Mutating an antibody Fv against head decoration protein

The target, head decoration protein: MSMQEKFETTMDNLFAASQIMPVVNDSMTIKKSQGVLKRGALLDKDGNLCTVDSGKTTISEVYAVLAEDVDTASADKSAPVYLTGEFNEDALSFKTENSAAIADFKPSARKVGIFFKKSI

The starting Fv: VH: QVQLQQSGADLVRPGASVKLSCTASGFPVLYNLMHWVKQRPEQGLEWIGRIFALKGTTKYAPKFQDKATLTADTSSNTAYLQLSSLTSEDTAVYYCGRGSYIDSWGQGTTLTVSS VL: DIVMTQSQKLMSTSVGDRVSITCKASQIVSYYVAWYQQKPGQSPKPLIYLASKRFTGVPDRFTGSGSGTDFTLTINNVQSDDLADYFCLQTLFLLRTFGAGTKLELK

In silico complex, binder last:
């Protein structure tokens, strides 16, 4: 045994350590032609990975967080999502074009019960 | 402690509308998916749809899109199913349910549509 | 729409037996399947979610298994209180669909 007993780790760090908000699971259609989307992807209500335009005049409104990896290369896919919860910012993903940052998505996410937390 | 209390049995005529209620205790409707399910006598269960009050969104099975309307009143912690243009095919027991995997069910409301 | 097929409408068994009730999805639903027990005049009682996890208070003799398209609810050491209708439900797709049910009765 190592010098310290290991705690069981999750496969990822998606959920924040403290959960005050209930996690609500649902499913939704994820639009095709977005490649493999990973668990923790921020999705708008239409099933697109969240993005910003140049100049950030249009910012995707967060609707859900992808719960499992999904391969959308050839077809729209039904996938499990989290509609609410508290998530580690470092485990969330979005389109990084146009200097997108997690802070861009925080206002819309908060309105729908999705909270971004920093790891401590 | 989680309970879903549904409105009492109802007898209505064809062509009418009815509004069935499901009052929750032990959890807030605001933060939970609320489902409605239909069961005709000696038949299986049909999912009607769900409402998520926090997001203000409803989703319906296609066959119920023009038949059912789901609403919620978070101040009374109550979900509602309105059924319109009733026919004999709407005679059934209607259940409300809570949660992602429907982990709690109401006692059911018997609706009879009879001329 | 995803059709959940319970191929046996009626199964006869004896107390103490092991019974397996099957449910087949018309498309892959991964492990997003739940099972319910329903007795006459009662609402459905939750048994299993996510294919194999028991809801709180469900006895160990109820087990769920399967993934993809083929799912099984197994009842070990059947008791007279287990005589009921059993339904599967898939929850991967937004349009939730139930199996038509399997009635379990005594021989």
């Amino acid at each position: 045994m190592s010098m310290q007993e290991k705690f069981e780790t999750t496969m990822d760090n998606l959920f924040a350590a403290s959960q005050i908000m209930p996690v609500v699971n649902d499913s939704m259609t994820i639009k095709k032609s977005q490649g493999v989307l990973k668990r923790g992807a921020l999705l708008d209500k239409d099933g697109n990975l969240c993005t910003v335009d140049s100049g950030k005049t249009t910012i995707s409104e967060v609707y859900a967080v992808l719960a499992e990896d999904v391969d959308t290369a050839s077809a729209d896919k039904s996938a499990p999502v989290y509609l609410t919860g508290e998530f580690n910012e470092d485990a969330l993903s979005f389109k990084t074009e146009n200097s997108a940052a997690i802070a861009d998505f925080k206002p819309s996410a908060r309105k729908v019960g999705i909270f971004f937390k920093k790891s401590i | 402690q989680v309970q879903l209390q549904q409105s009492g049995a109802d007898l209505v005529r064809p062509g009418a509308s009815v509004k069935l209620s499901c009052t929750a205790s032990g959890f807030p409707v605001l933060y939970n998916l609320m489902h409605w399910v239909k069961q005709r006598p000696e038949q299986g269960l049909e999912w009607i749809g769900r409402i998520f009050a926090l997001k203000g969104t409803t989703k319906y099975a296609p066959k119920f899109q023009d038949k059912a309307t789901l609403t919620a009143d978070t101040s009374s912690n109550t979900a509602y199913l309105q059924l319109s243009s009733l026919t004999s095919e709407d005679t059934a027991v209607y259940y409300c349910g809570r949660g992602s995997y429907i982990d709690s069910w109401g006692q059911g409301t018997t609706l009879t549509v009879s001329s | 729409d995803i059709v959940m097929t319970q191929s046996q409408k009626l199964m006869s068994t004896s107390v103490g037996d092991r019974v397996s009730i099957t449910c087949k999805a018309s498309q892959i639903v991964s492990y997003y399947v739940a099972w319910y027990q329903q007795k006459p005049g009662q609402s459905p009682k939750p048994l299993i979610y996510l294919a194999s996890k028991r809801f709180t208070g469900v006895p160990d003799r109820f087990t769920g298994s399967g993934s993809g398209t083929d799912f099984t609810l197994t009842i070990n050491n059947v008791q007279s209180d287990d005589l009921a209708d059993y339904f599967c439900l898939q929850t991967l797709f937004l349009l939730r669909t139930f199996g038509a049910g399997t009635k379990l009765e005594l021989k």

Antibody residues carry HC or LC for heavy or light chain, numbered sequentially along each; residues without a prefix are the target's. All structures and binding changes here were computed, not measured.

The site centred on the strand from V24 to S27, where D26 formed salt bridges with HC R50 and LC R96. On one side, CDR-H2 covered a largely hydrophobic patch around L83, T84 and V112. On the other, the light chain lay across S78 to P80 and reached the loop residue E68.

Incorporating HC L33R, LC Y32L and LC F93S sharply reduced predicted affinity and left no reliable pose. HC L33 had packed against V24 and D26, LC Y32 against E68 and P80, and LC F93 against S78. Arginine may have crowded the basic residues around D26, while leucine could not keep the tyrosine's hydrogen bond to E68.

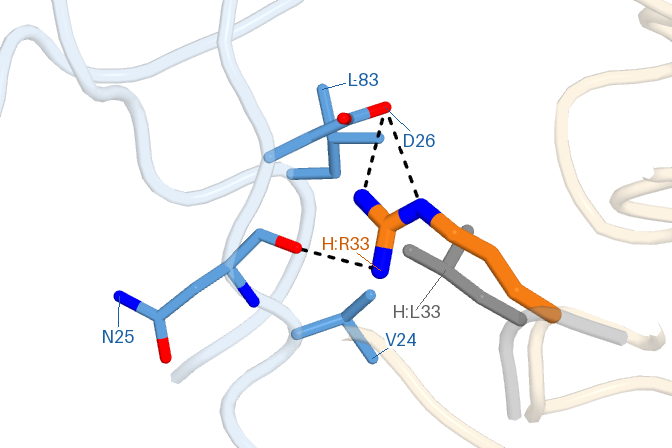
HC L33R beside V24, N25, D26 and L83, with the old side chain gray, the new one orange and target residues blue. These views use one predicted model apiece and draw its polar contacts as dashes; the discussion ignores those that don't recur across predictions.

With HC F52L, HC L54I and LC Y31F in place, predicted binding stayed about level, though the pose shifted. HC L52 kept L83 but lost V24 and T84, and LC F31, lacking a hydroxyl, lost the hydrogen bond to E68. Closer packing of HC I54 on V112 may have compensated. The starting design was kept.

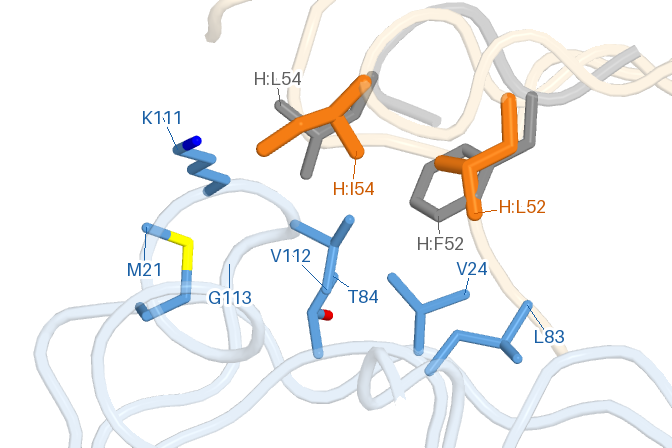
HC L54I and HC F52L among M21, V24, L83, T84 and V112.

With HC Y31D and LC Y32D installed, the Fv was predicted to be a far inferior binder, without a dependable pose. The rings that had rested on M21 and P80 were gone, and the light-chain aspartate would have faced E68, probably repelling it.

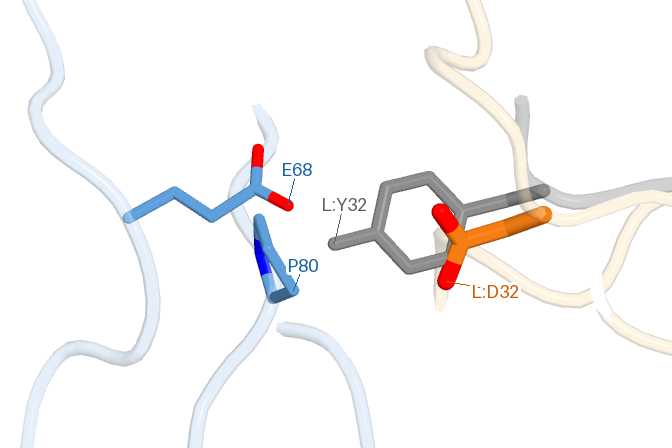
LC Y32D near E68 and P80, overlaid on the earlier design's pose.

According to the prediction, the HC L33T, LC Y32N variant bound far worse than the starting design. It could not be placed with confidence. Both replacements were smaller and more polar, and plausibly covered V24 and P80 too poorly.

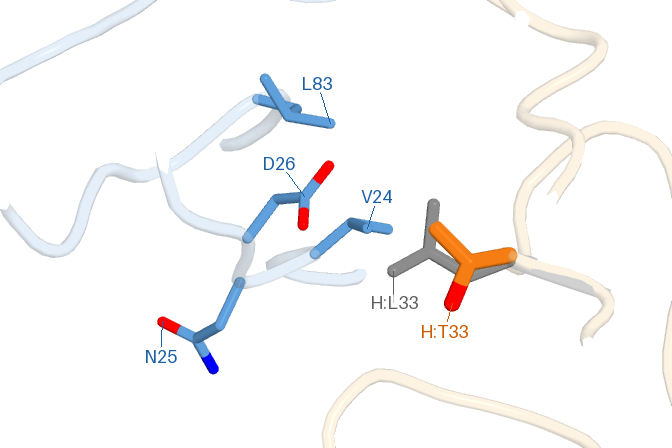
HC L33T near V24, D26 and L83, overlaid on the earlier design's pose.

Incorporating HC L54F and HC Y101R boosted predicted affinity, giving a new best design. Leucine had only grazed M21, T84 and G113, whereas the broader ring packed against them. In CDR-H3, arginine replaced a marginal contact with N25 by a hydrogen bond to the K6 backbone. Either gain could have outweighed the hydrogen bond lost between HC S100 and N25.

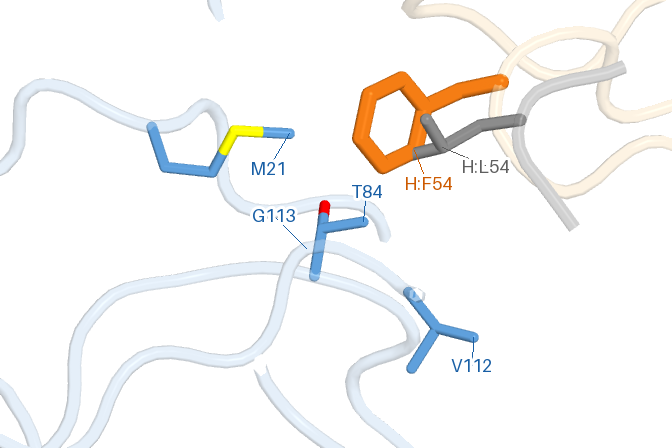
HC L54F beside M21, T84, V112 and G113.

With HC F54L and LC F93I in place, predicted binding fell steeply and the pose became uncertain. The reversion removed the ring from M21, T84 and G113. Yet the starting design had docked well with that leucine, so suspicion also fell on the β-branched isoleucine replacing the ring at S78.

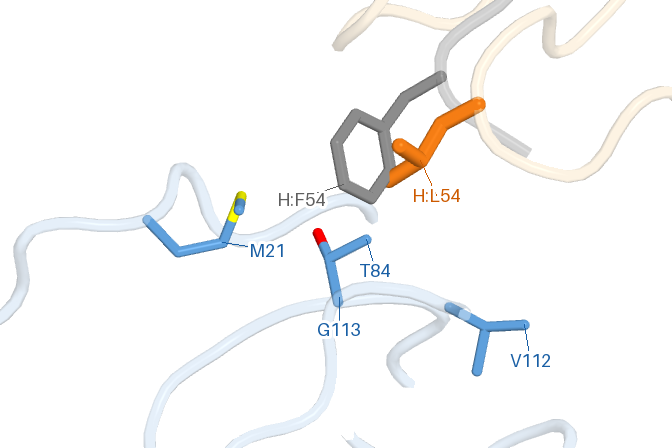
HC F54L beside M21, T84, V112 and G113.

With HC F27I and LC R54I installed, the Fv was modelled as roughly equivalent to the best design so far, and neither was retained. HC F27 had packed on M3, a seemingly dispensable contact that isoleucine lost. Neither residue at LC 54 engaged the target consistently.

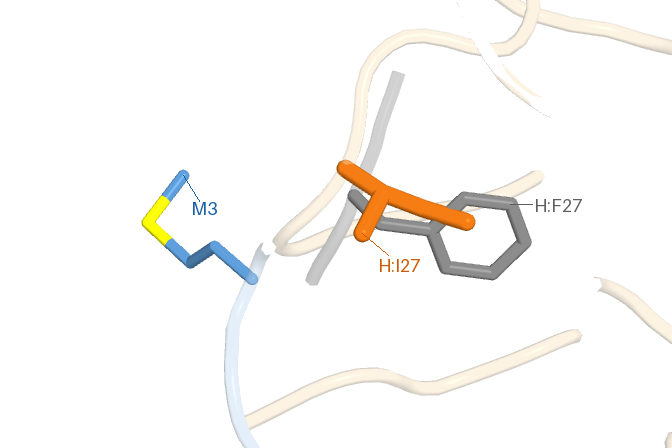
HC F27I near M3.

According to the prediction, the LC S30N, LC L94I variant bound better than the best design so far, and it took over. LC N30 just reached E68, and LC I94 restored a backbone hydrogen bond to S27 that had faded since the start. Because that bond used the main chain, isoleucine may have helped by settling the shape of CDR-L3.

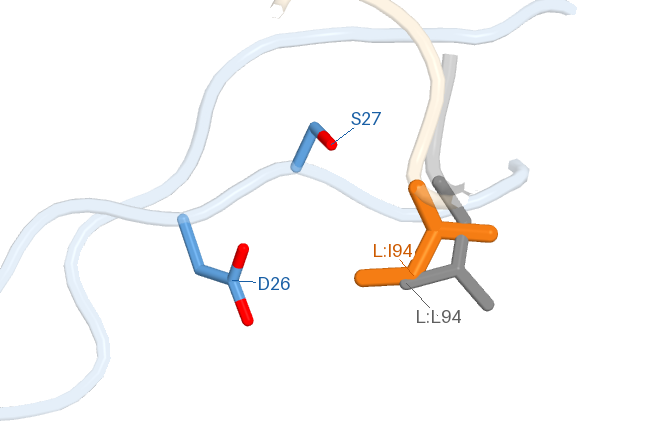
LC L94I beside D26 and S27.

Incorporating LC L92I and LC I94D greatly reduced predicted affinity. LC I92 lost the leucine's backbone hydrogen bond to S27, and its packing moved from S78 toward P80. LC D94 kept its own bond to S27 and added one to T29, while HC K59 gained a salt bridge with D26. These additions evidently could not offset a disturbed CDR-L3 or an extra acid near D26.

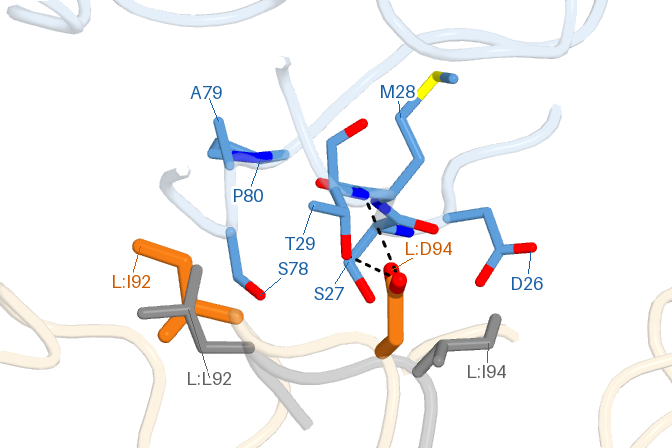
LC L92I and LC I94D with D26 to T29 and S78 to P80.

With HC L33E, HC F52Y and HC R101L in place, predicted binding dropped heavily, and no convincing pose emerged. Glutamate would have put a like charge beside D26, and tyrosine a hydroxyl into the packing around V24 and L83. HC R101 had only skimmed N25 in the best design so far, making it a weaker suspect.

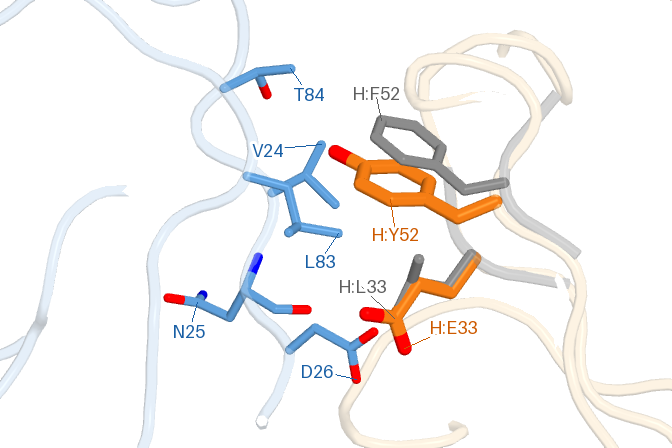
HC F52Y and HC L33E near V24, D26, L83 and T84, overlaid on the earlier design's pose.

With HC K55H, HC S100N and LC Y32R installed, the Fv was predicted to be a superior binder, and all were carried forward. Histidine kept the lysine's packing on L83 and V112 and its hydrogen bond to the L83 backbone, but exchanged the Y63 backbone for that of V112. HC N100 lay against N25 as serine had. LC R32 formed a salt bridge with E68 and still covered P80, while the backbone bond to S27 passed from LC I94 to LC T91.

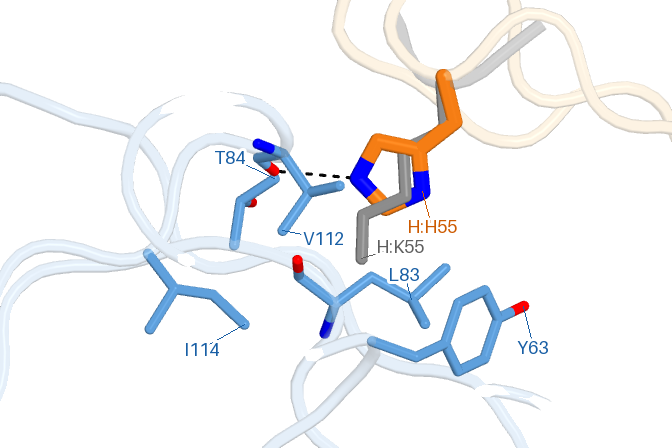
HC K55H among Y63, L83, T84 and V112.

According to the prediction, the HC H55K, HC R101Y variant bound far worse than the best design so far. Lysine returned to the Y63 backbone and let go of the V112 backbone. Tyrosine packed on E5, where arginine had made no lasting contact. A compact ring may suit the hydrophobic patch better than a flexible, charged chain, although the tyrosine could have shared the blame.

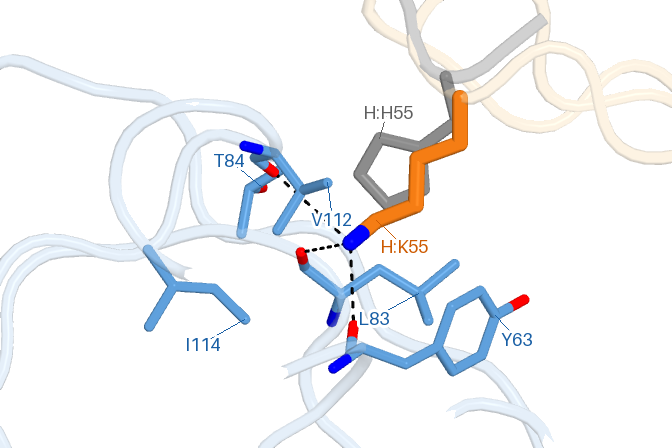
HC H55K among Y63, L83, T84 and V112.

Incorporating HC F54Y and HC R101T left predicted affinity essentially unaltered, and neither was kept. Tyrosine covered M21, T84, V112 and G113 as phenylalanine had, suggesting that the ring was what mattered. Threonine, like arginine in this background, had no stable partner.

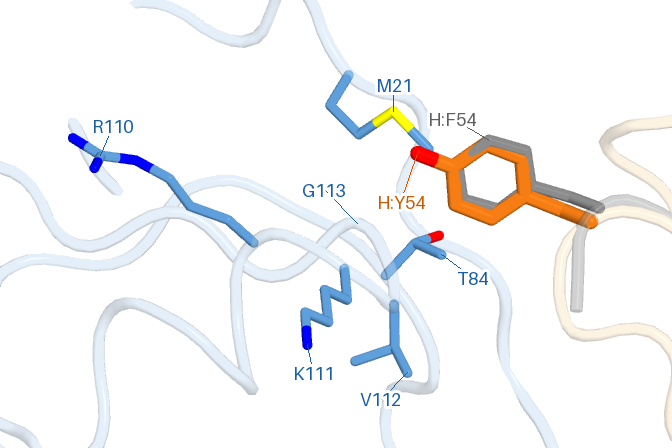
HC F54Y beside M21, T84, V112 and G113.

With HC L33K and LC R32K in place, predicted binding fell sharply, leaving no trustworthy pose. Lysine could in principle still have paired with E68, though without arginine's flat guanidinium to lie against P80. The likelier problem was a charge replacing the leucine on V24. Every replacement of HC L33 had accompanied a lost pose, but none was tested alone.

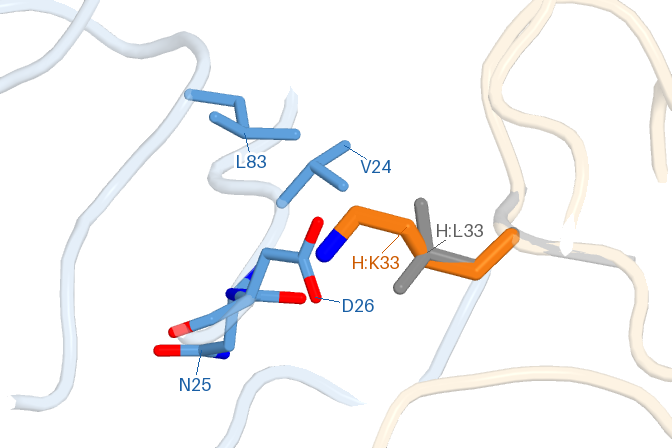
HC L33K near V24, D26 and L83, overlaid on the earlier design's pose.

With HC R50Y, HC D103Y and LC L50F installed, the Fv was predicted to be a comparable binder, and the best design so far stood. HC Y50 replaced the salt bridge to D26 with a hydrogen bond and packing. HC Y103 picked up M3, while LC F50 lost the leucine's contact with F7. D26 apparently accepted a neutral donor here, unless the gain at M3 masked a cost.

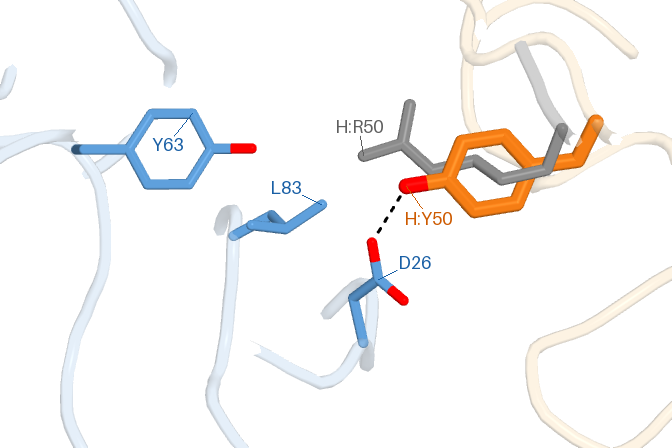
HC R50Y beside D26, Y63 and L83.

According to the prediction, the HC N100S, LC R32Y variant bound better than the best design so far, and both reversions were adopted. Serine stayed against N25 and now hydrogen-bonded to E5 through both side chain and backbone. Tyrosine traded the salt bridge for a hydrogen bond to E68, packing on both E68 and P80. This pointed to HC H55 as the useful part of the earlier triple mutation.

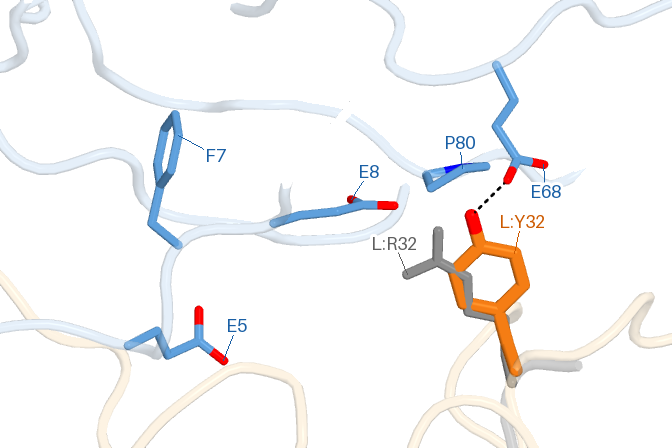
LC R32Y with E5, F7, E68 and P80.

That variant was the best overall, with a confidently modelled interface and far better predicted binding than the start. It carried HC L54F, HC K55H, HC Y101R, LC S30N and LC L94I.

The final sequence: VH: QVQLQQSGADLVRPGASVKLSCTASGFPVLYNLMHWVKQRPEQGLEWIGRIFAFHGTTKYAPKFQDKATLTADTSSNTAYLQLSSLTSEDTAVYYCGRGSRIDSWGQGTTLTVSS VL: DIVMTQSQKLMSTSVGDRVSITCKASQIVNYYVAWYQQKPGQSPKPLIYLASKRFTGVPDRFTGSGSGTDFTLTINNVQSDDLADYFCLQTLFILRTFGAGTKLELK

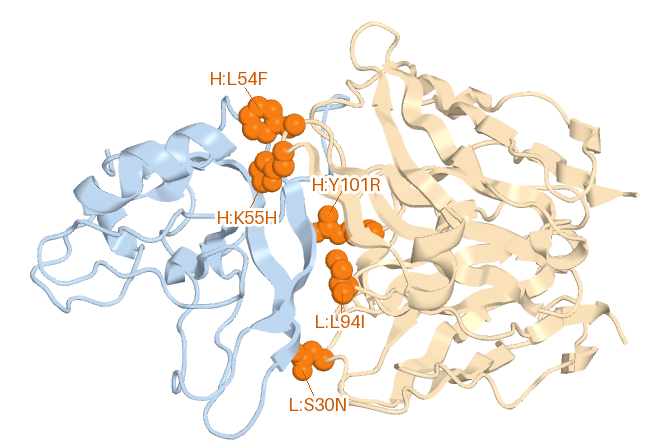
The final complex, with the target pale blue, the Fv pale orange and side chains that differ from the start as orange spheres.

Taken together, the predictions favored hydrophobic cover around V24 from HC L33 and HC F52, an aromatic ring at HC 54 against M21, T84 and G113, and histidine at HC 55 on L83 and V112. The target's acids called for donors: HC R50 and LC R96 at D26, with tyrosine tolerated at HC 50, and the LC 31 and 32 tyrosines at E68. CDR-L3 did best with LC L92, LC F93 and LC I94, holding S27 through its backbone and packing along S78 and A79. Near the N-terminus, HC S100 and HC R101 finally engaged E5 and K6, although the arginine's contacts came and went.

The predictions disfavored charged or small polar residues at HC 33, small or acidic ones at LC 32, loss of the ring at LC 93, and isoleucine at LC 92 combined with aspartate at LC 94. Since the mutations always came in groups, each preference remained an inference.